# Fitting a minibinder to a phage terminase subunit

An aspartate stands on one helix of the target, a negative charge at the edge of a patch of leucine, isoleucine and alanine side chains. The target is the endonuclease subunit of a putative terminase of bacteriophage origin, from Enterobacteriaceae, possibly a single domain of it.

Target sequence: MPTPMQRQRARQMDEHRAALMTRTDGSAISTESQHIKLLALDNDIRQLHNMELLSDKLEFKRNTLLPRWLPHAQAYLEGERVYQNPILVYCIIWLFDTGQFEMALRWADIAIEQGQKTPENFKSELPTFVAHFILEWAETEAERGNSIAPYFQQVFEKNP

Starting minibinder: SKTEPLKKMLKTIFFTFLISKAAEEDIEELLEALENGEEISPKEVVEVFKAIVEELEEADKKQ

The predicted pose of the binder on its target:
């Protein structure tokens, strides 16, 4: 049997939901709590992890996850309050994965300054993750126009 | 021009890691070169970021 306090809290939640449902359409921004957003994010992450093909994962990140979550990450960045926000961190990682490097780096700079932590299943903190990305990018660019140029020039000349 | 977007991106990268304080002296050298209008090759970035990764991985282990 729920206690009187539990009944009151349940009524308060129902009243809040009802107010949201009666709100007229317009420029109104969602008032979903961060907790509800994080549950939805977890569901999306599970869907992503259940995919087998890298190409399907990349398409899901580019066409579904980023359009869904970027507005929330941007709203967080535009606000004055700083708090741990996995939505921001996942968006940064997905921006890197999908090749949107300028935005990814700008947001990563802010997130690192704020002390954003990577989610528990990540082996690296955000600065280490970004440094690895930059290193891999630079290694690829160095191979394209560098001291191993005789090898790569020979390959590219045969199959431009 | 193609150099402007690249220079802007490199500046953002270097500033990010200057704020994190990893490999501060190496990053300050790259930033100074960029501000003086010097070109920075991918090989220079590789050398600096190998050092940065080593420092950051060691710091992560101490956590």
């Amino acid at each position: 049997m729920p206690t009187p306090m539990q009944r009151q809290r349940a009524r308060q939640m129902d009243e809040h939901r009802a107010a949201l449902m009666t709100r007229t359409d317009g420029s109104a921004i969602s008032t979903e709590s961060q907790h509800i957003k994080l549950l939805a994010l977890d569901n999306d992450i599970r869907q992503l992890h259940n995919m087998e093909l890298l190409s399907d994962k990349l398409e899901f990140k580019r066409n579904t996850l980023l359009p869904r979550w970027l507005p929330h990450a941007q709203a967080y960045l535009e606000g004055e309050r700083v708090y741990q926000n996995p939505i921001l961190v996942y968006c940064i990682i997905w921006l890197f994965d999908t090749g949107q490097f300028e935005m990814a780096l700008r947001w990563a700079d802010i997130a690192i300054e704020q002390g954003q932590k990577t989610p528990e299943n990540f082996k690296s903190e955000l600065p280490t993750f970004v440094a690895h990305f930059i290193l891999e990018w630079a290694e690829t660019e160095a191979e394209r126009g560098n001291s191993i140029a005789p090898y790569f020039q020979q390959v590219f000349e045969k199959n431009p | 021009s193609k150099t402007e977007p690249l220079k802007k991106m490199l500046k953002t990268i270097f500033f990010t890691f200057l704020i994190s304080k990893a490999a501060e002296e190496d990053i300050e050298e790259l930033l100074e070169a960029l501000e003086n209008g010097e070109e920075i090759s991918p090989k220079e970035v590789v050398e600096v970021f190998k050092a940065i990764v080593e420092e950051l991985e060691e710091a992560d282990k101490k956590q």

All structures and binding outcomes here come from computational prediction rather than measurement.

The binder has 63 residues and three helices, and every residue named with a number above 100 belongs to the target. Initially, binder helix 1 lies against Leu105, Asp109, Ile134 and Trp137, while helix 3 runs along the target from Pro127 to Ala142. Each trial mutates the best design so far, called the incumbent, and is compared with it.

## Trial 1

On helix 3, Leu56 rests against the target's Pro127 and Thr128, and Asp60 hydrogen-bonds to Thr128. What does L56G/D60E do?

Result: Predicted affinity falls sharply, and the variant has no reliable placement on the target. Glycine removes a hydrophobic side chain and tends to weaken helices, making it the likelier culprit, though the mutations are not tested separately.

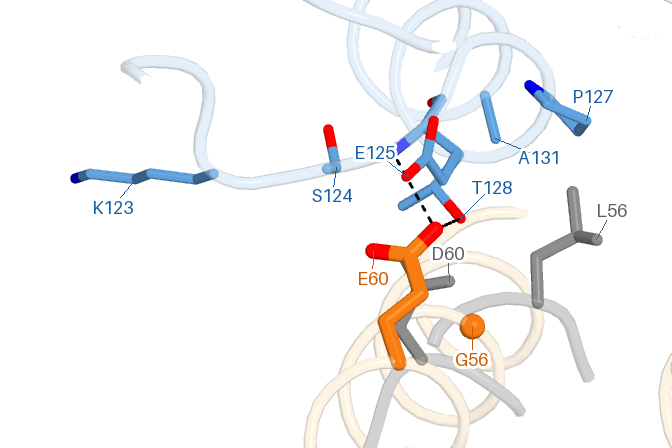
L56G/D60E near target Glu125, Pro127 and Thr128, with old side chains in gray, new ones in orange and target residues in blue. Throughout, dashed lines are the polar contacts of just the one model drawn; the text goes by what most predictions agree on, which may be fewer bonds.

## Trial 2

Loop residue Leu18 has no consistent target contact, while Val45 on helix 3 meets Ala138. How does L18D/V45A fare?

Result: The predicted loss is large. The binder shifts, Ala45 only grazes Ile148, and Asp18 finds no partner. Ile13 leaves Leu105, and Phe17 and Phe49 leave Ala131. Alanine may be too small to seat helix 3, or the new charge may disturb the loop.

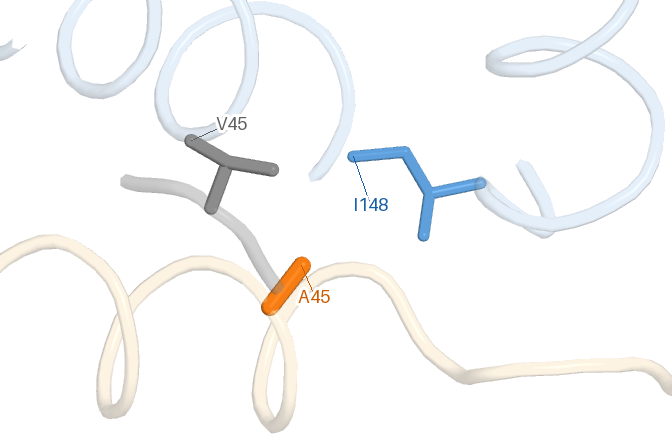
V45A beside target Ile148, with the old binder superimposed on the new pose.

## Trial 3

On helix 3, Lys43 brushes Ala142, and Phe49 covers Ala131, Ile134 and Leu135. What follows from K43D/F49A?

Result: Predicted binding is reduced. Asp43 still brushes Ala142, and Ala49 keeps Ile134 and Leu135 but loses Ala131. Val46 also parts from Leu135. A methyl group probably fills this hydrophobic patch less well than a phenyl ring.

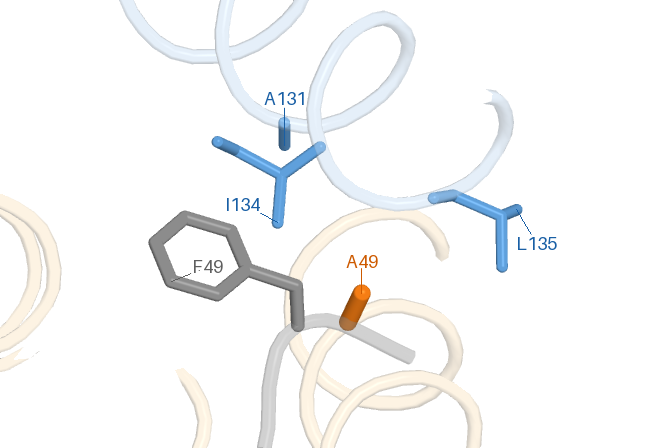
F49A with target Ala131, Ile134 and Leu135.

## Trial 4

Loop residue Phe17 touches Pro127, Val130 and Ala131, and Pro42 on helix 3 touches Glu141 and Ala142. What is the effect of F17M/P42A?

Result: The pair is predicted to destabilize the complex. In a shifted pose, Met17 has no lasting contact, Ala42 meets Ala142 and Ile148, and Val46 loses Leu135. Proline's rigidity may help position helix 3, although either mutation could contribute.

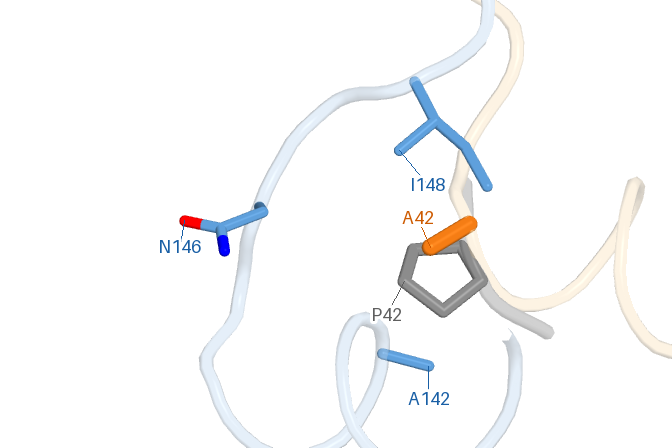
P42A near target Ala142, Asn146 and Ile148, with the old binder overlaid on the new pose.

## Trial 5

Phe49 sits on Ala131, Ile134 and Leu135, and its helix 3 neighbour Lys50 also leans on Leu135. How does the complex respond to F49Y/K50R?

Result: The mutations are predicted to be severely damaging, and no dependable binding arrangement emerges. One plausible cause is that tyrosine pushes a hydroxyl into a nonpolar patch with no hydrogen-bond partner for it.

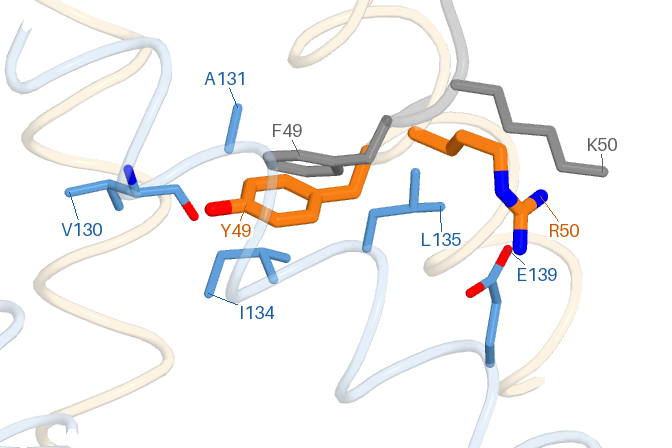
F49Y/K50R placed on the earlier design's pose, near target Ala131, Ile134, Leu135 and Glu139.

## Trial 6

Phe15 on helix 1 just reaches Asp109, and Pro42 lies against Glu141 and Ala142. What happens with F15E/P42Y?

Result: Predicted binding is essentially unchanged, so the starting design remains the incumbent. Glu15 makes no regular contact, while Tyr42 spreads over Trp137, Ala138, Glu141 and Ala142. There appears to be room for a ring here, but the wider contact brings this pair no net benefit.

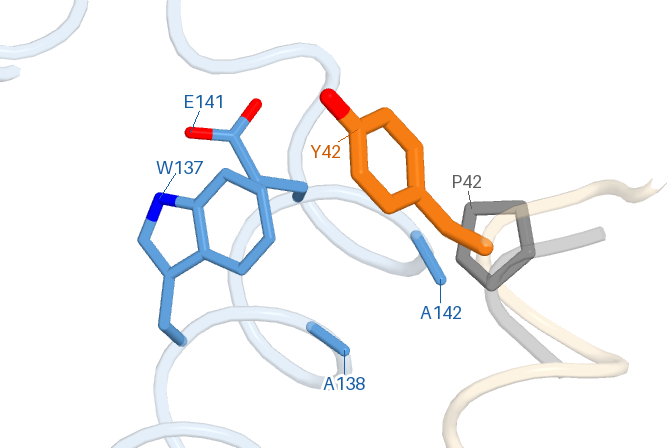
P42Y with target Trp137, Ala138, Glu141 and Ala142.

## Trial 7

On helix 1, Leu10 contacts Trp137, and Thr16 touches and hydrogen-bonds to Asp109. Where does L10R/T16Y lead?

Result: There is a large predicted loss, and the binder's position becomes uncertain. Arginine puts a charge at a hydrophobic contact, and tyrosine is probably too long to reproduce threonine's hydrogen bond. Either could be responsible.

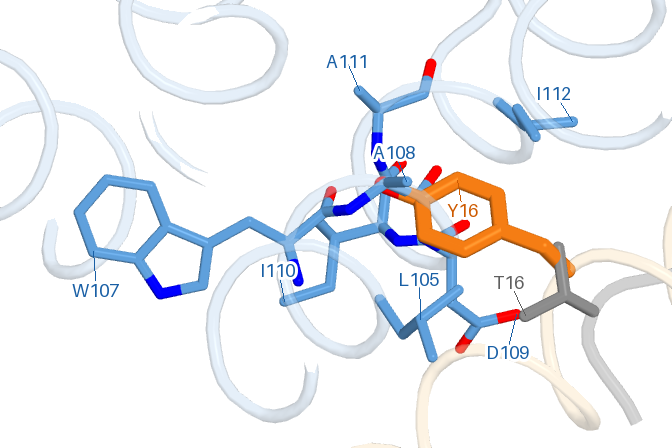
T16Y placed on the earlier design's pose, near target Leu105, Asp109 and Ile112.

## Trial 8

Ile13 on helix 1 spans Leu105 and Ile134, while Leu56 on helix 3 meets Pro127 and Thr128. What does I13V/L56M bring?

Result: Predicted affinity falls. Met56 adds Ala131 to its contacts, but Val13 reaches only Ile134. The binder moves, breaking the Thr16 bond to Asp109 and separating Phe17 from Val130 and Pro42 from Glu141. These losses seem to outweigh methionine's extra reach.

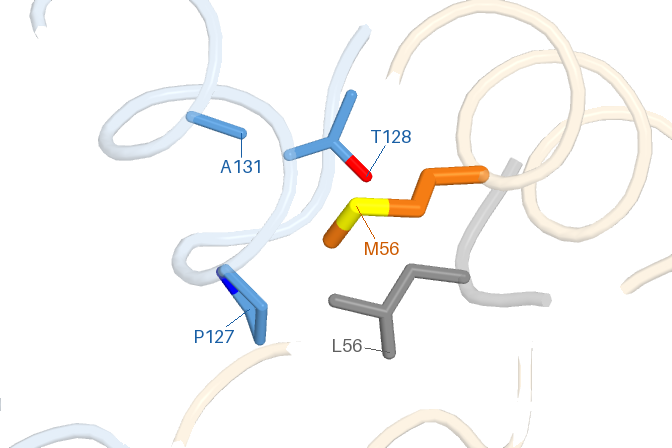
L56M with target Pro127, Thr128 and Ala131.

## Trial 9

Thr16 hydrogen-bonds to Asp109 from helix 1, and Lys50 rests on Leu135 from helix 3. How does T16H/K50F compare?

Result: Predicted binding is greatly reduced, with no trustworthy pose to inspect. Like tyrosine, histidine may fit poorly in threonine's place. Phenylalanine also removes a positive charge near the target's Glu139, so the cause stays ambiguous.

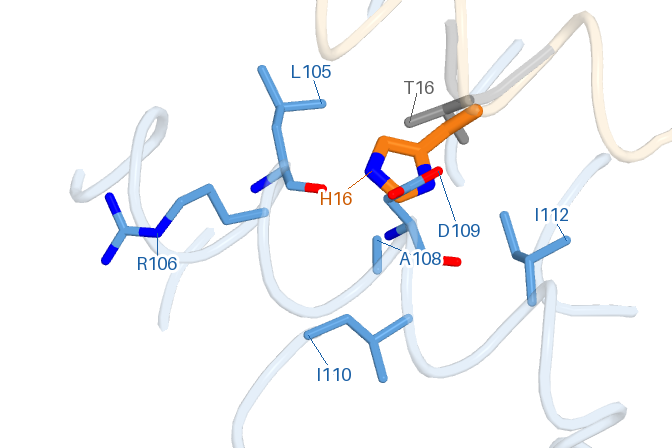
T16H placed on the earlier design's pose, near target Leu105, Asp109 and Ile112.

## Trial 10

Leu6 on helix 1 touches Trp137, and Val46 on helix 3 nestles among Leu135, Ala138 and Glu139. What comes of L6I/V46I?

Result: These mutations are predicted to destabilize the complex strongly. The pose moves, Ile6 has no persistent contact, and Ile46 keeps Ala138 and Glu139 but not Leu135. Both positions remain hydrophobic, which suggests that branching or size matters at one or both.

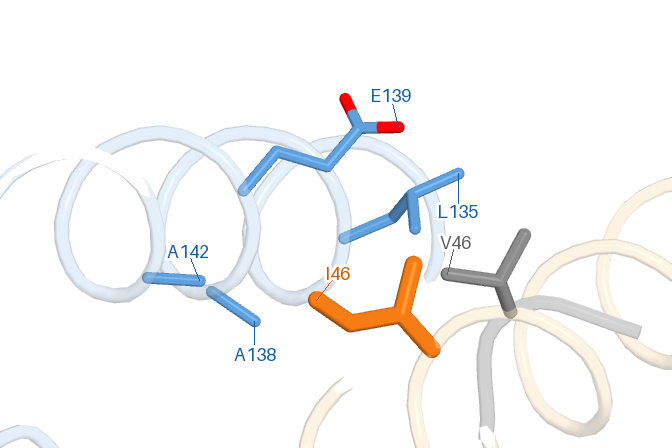
V46I near target Leu135, Ala138 and Glu139, with the old binder superimposed on the new pose.

## Trial 11

Phe14 on helix 1 makes no regular target contact, while Phe17 in the following loop touches Pro127, Val130 and Ala131. What does F14M/F17M do?

Result: Predicted affinity rises, and this variant becomes the incumbent. Met14 stays off the interface and Met17 keeps only Pro127, but the binder settles differently. Pro5 now meets Arg106, and Lys8 forms a salt bridge with Asp109. Ile13 leaves Leu105 and Ile134, and Thr16 gives up its bond to Asp109.

The benefit plausibly comes from this repositioning of helix 1. F17M also appears in the predicted loss of trial 4, so the credit belongs to the pair.

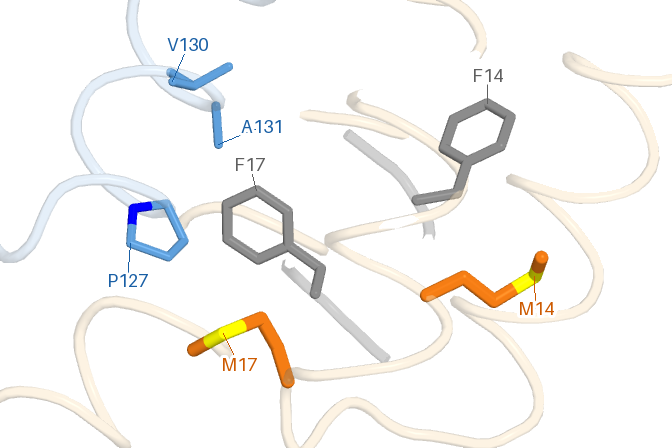
F14M/F17M with target Pro127, Val130 and Ala131.

## Trial 12

In the new incumbent, Lys8 pairs with Asp109, while Asp60 touches Glu125 and hydrogen-bonds to its backbone and to Thr128. How does K8A/D60E fare?

Result: The combination is predicted to be damaging. Glu60 preserves aspartate's contacts, but Ala8 scarcely reaches Asp109, and Val53 loses Leu135. The missing salt bridge is the most direct explanation.

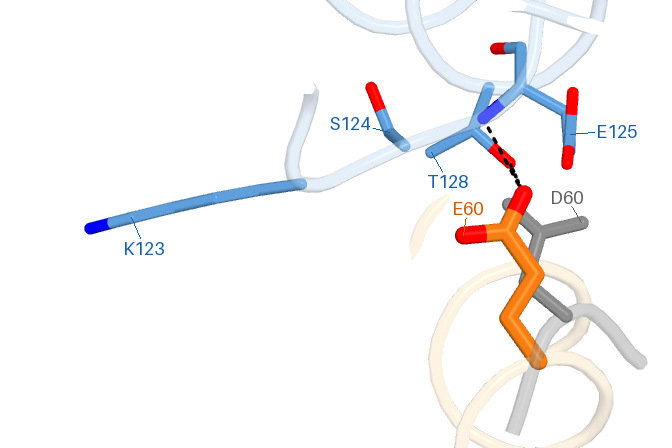
D60E with target Lys123, Ser124, Glu125 and Thr128.

## Trial 13

On helix 3, Pro42 now contacts Glu141, Ala142, Asn146 and Ser147, and Val46 contacts Leu135, Ala138 and Glu139. What follows from P42N/V46L?

Result: This is a predicted loss. Asn42 touches Ala142 and Ile148 and hydrogen-bonds to the backbone of Asn146 and Ile148, while Leu46 trades Leu135 for Ile148. As the binder shifts, Thr3 gains Tyr151, Met9 gains Ile134 and Leu6 moves from Phe152 to Trp137. Pro5 and Lys8 no longer rest against Arg106 and Asp109, respectively. The new hydrogen bonds apparently do not repay the displacement of helix 1.

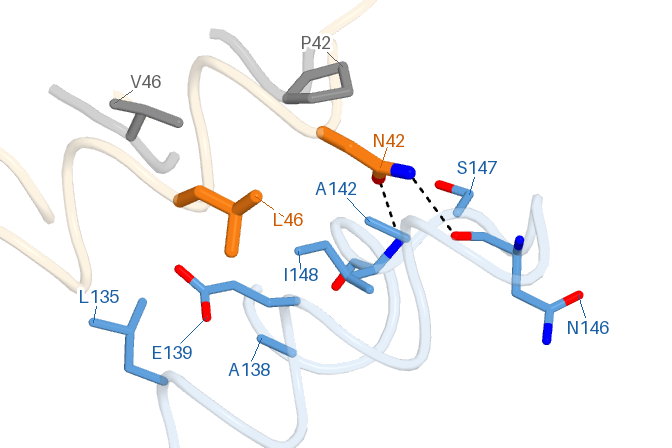
P42N/V46L near target Leu135, Ala142, Asn146 and Ile148, with the old binder overlaid on the new pose.

## Trial 14

On helix 1, Leu6 lies against Phe152 and Phe156, and Lys8 makes its salt bridge with Asp109. What is the effect of L6E/K8H?

Result: Predicted affinity falls steeply, and the binder adopts a different pose. Glu6 has no stable partner, and His8 ends up on Trp137. A carboxylate is poorly suited to two phenyl rings, and mostly neutral histidine is a weak substitute for lysine, so both anchors probably suffer.

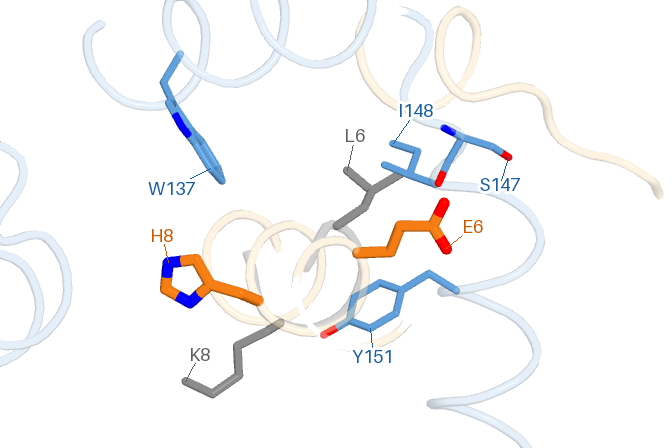
L6E/K8H near target Trp137, Ile148 and Tyr151, with the old binder superimposed on the new pose.

## Trial 15

Ala33 on helix 2 has no consistent target contact, while Asp60 on helix 3 hydrogen-bonds to Thr128 and the Glu125 backbone. What happens with A33K/D60E?

Result: Predicted binding is improved, and both mutations join the incumbent. Glu60 keeps the hydrogen bonds and also touches Ser124, while Lys33 stays off the interface. Glutamate's reach may help, as may added positive charge against an acidic site. D60E also features in two predicted losses and is never tested alone, so its share is uncertain.

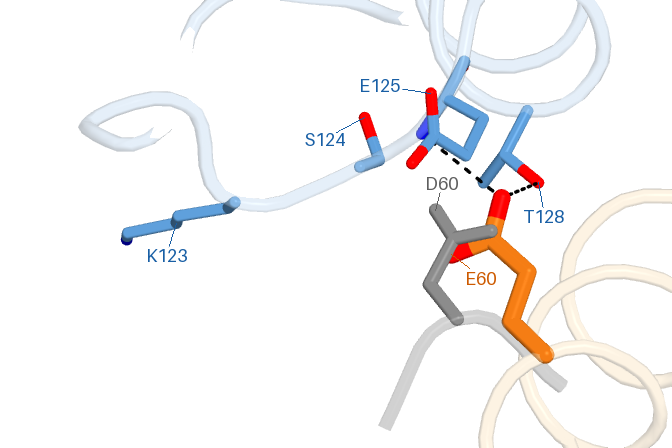
D60E beside target Ser124, Glu125 and Thr128.

## Trial 16

On helix 3, Lys50 leans on Leu135, and Ala51 has no regular target partner. How does K50R/A51S compare?

Result: The pair is predicted to be tolerated, with no clear change, and the incumbent stays. Arg50 keeps Leu135 and adds a salt bridge to Glu139, while Ser51 remains uninvolved. The bridge may be worth little in competition with water, or serine's lower helix propensity may offset it.

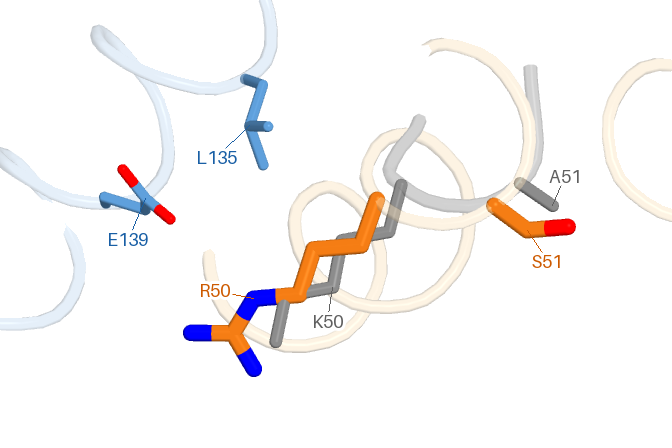
K50R/A51S with target Leu135 and Glu139.

## Trial 17

Lys8 pairs with Asp109, and its helix 1 neighbour Met9 lies among Leu105, Ala108, Asp109, Ile112 and Val130. What comes of K8A/M9A?

Result: A large predicted loss follows. Ala8 only skims Leu105, and Ala9 touches Leu105 and Ile134. The shifted binder brings Leu6 to Trp137 and Thr16 to Ile112, but Pro5 loses Arg106, Val45 loses Phe152, and Thr12 touches Asp109 without its former hydrogen bond. The drop exceeds that of trial 12, which also contains K8A, suggesting that methionine's packing matters in addition to the salt bridge.

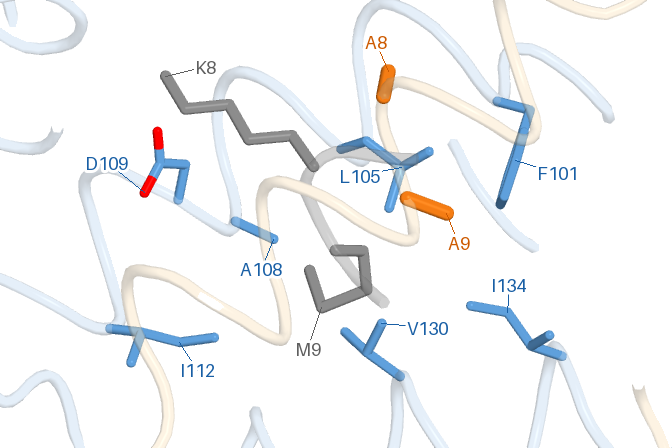
K8A/M9A with target Leu105, Asp109, Ile112, Val130 and Ile134.

## Trial 18

On helix 3, Pro42 meets Glu141 and Ala142, and Lys50 meets Leu135. What does P42A/K50R do?

Result: Predicted binding is reduced. Ala42 keeps proline's partners and adds Ile148, and Arg50 again bridges to Glu139, but Val45 loses Phe152. Since K50R is tolerated alongside A51S, the removal of proline is the likelier cause.

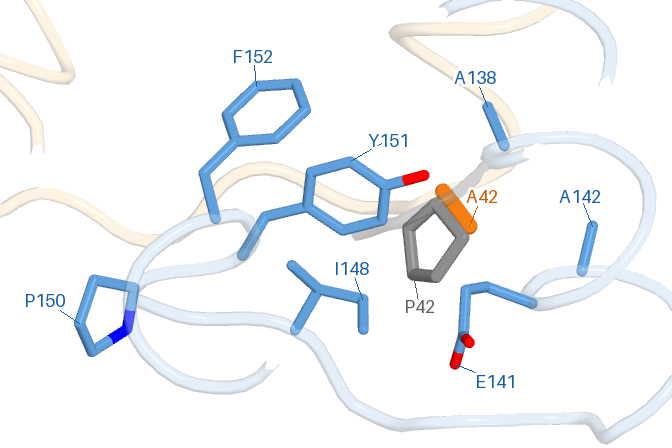
P42A with target Glu141, Ala142, Ile148 and Phe152.

## The final design

The best design is that of trial 15, carrying F14M/F17M/A33K/D60E. It shows a large predicted gain over the start, and its interface is modelled with confidence.

Final sequence: SKTEPLKKMLKTIMFTMLISKAAEEDIEELLEKLENGEEISPKEVVEVFKAIVEELEEAEKKQ

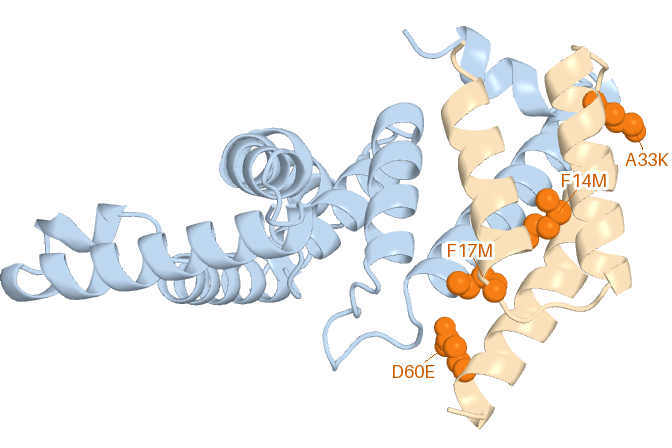
The final complex, with the target in pale blue, the binder in pale orange and the side chains of F14M/F17M/A33K/D60E as orange spheres.

## What this target wants from a binder

Because every trial pairs two mutations, preferences at single positions are inferences. On helix 1, the predictions favor engaging the target's Asp109 with a positive charge, Lys8, and a small hydrogen-bond donor, Thr12. Hydrophobic side chains accompany them: Met9 reaches among Leu105, Ile112 and Val130, and Leu6 covers Phe152 and Phe156.

On helix 3, they favor a closely fitted nonpolar face of Val45, Val46, Phe49 and Val53 along the target helix from Ala131 to Glu139. Proline suits position 42, where tyrosine also appears tolerated. At the far end, the carboxylates of Glu57 and Glu60 hydrogen-bond to His132 and Thr128, respectively. The loop before this helix adds hydrogen bonds from its backbone to Phe152 and Gln153.

The predictions disfavor variants that shrink positions 8, 9, 45, 49 or 56, put charge at 6 or 10, enlarge Val46, add a hydroxyl to Phe49, or place alanine or asparagine at 42. Variants with a ring at 16 also fare poorly in the starting design. Overall, they favor keeping both helices seated together over adding a contact that displaces either one.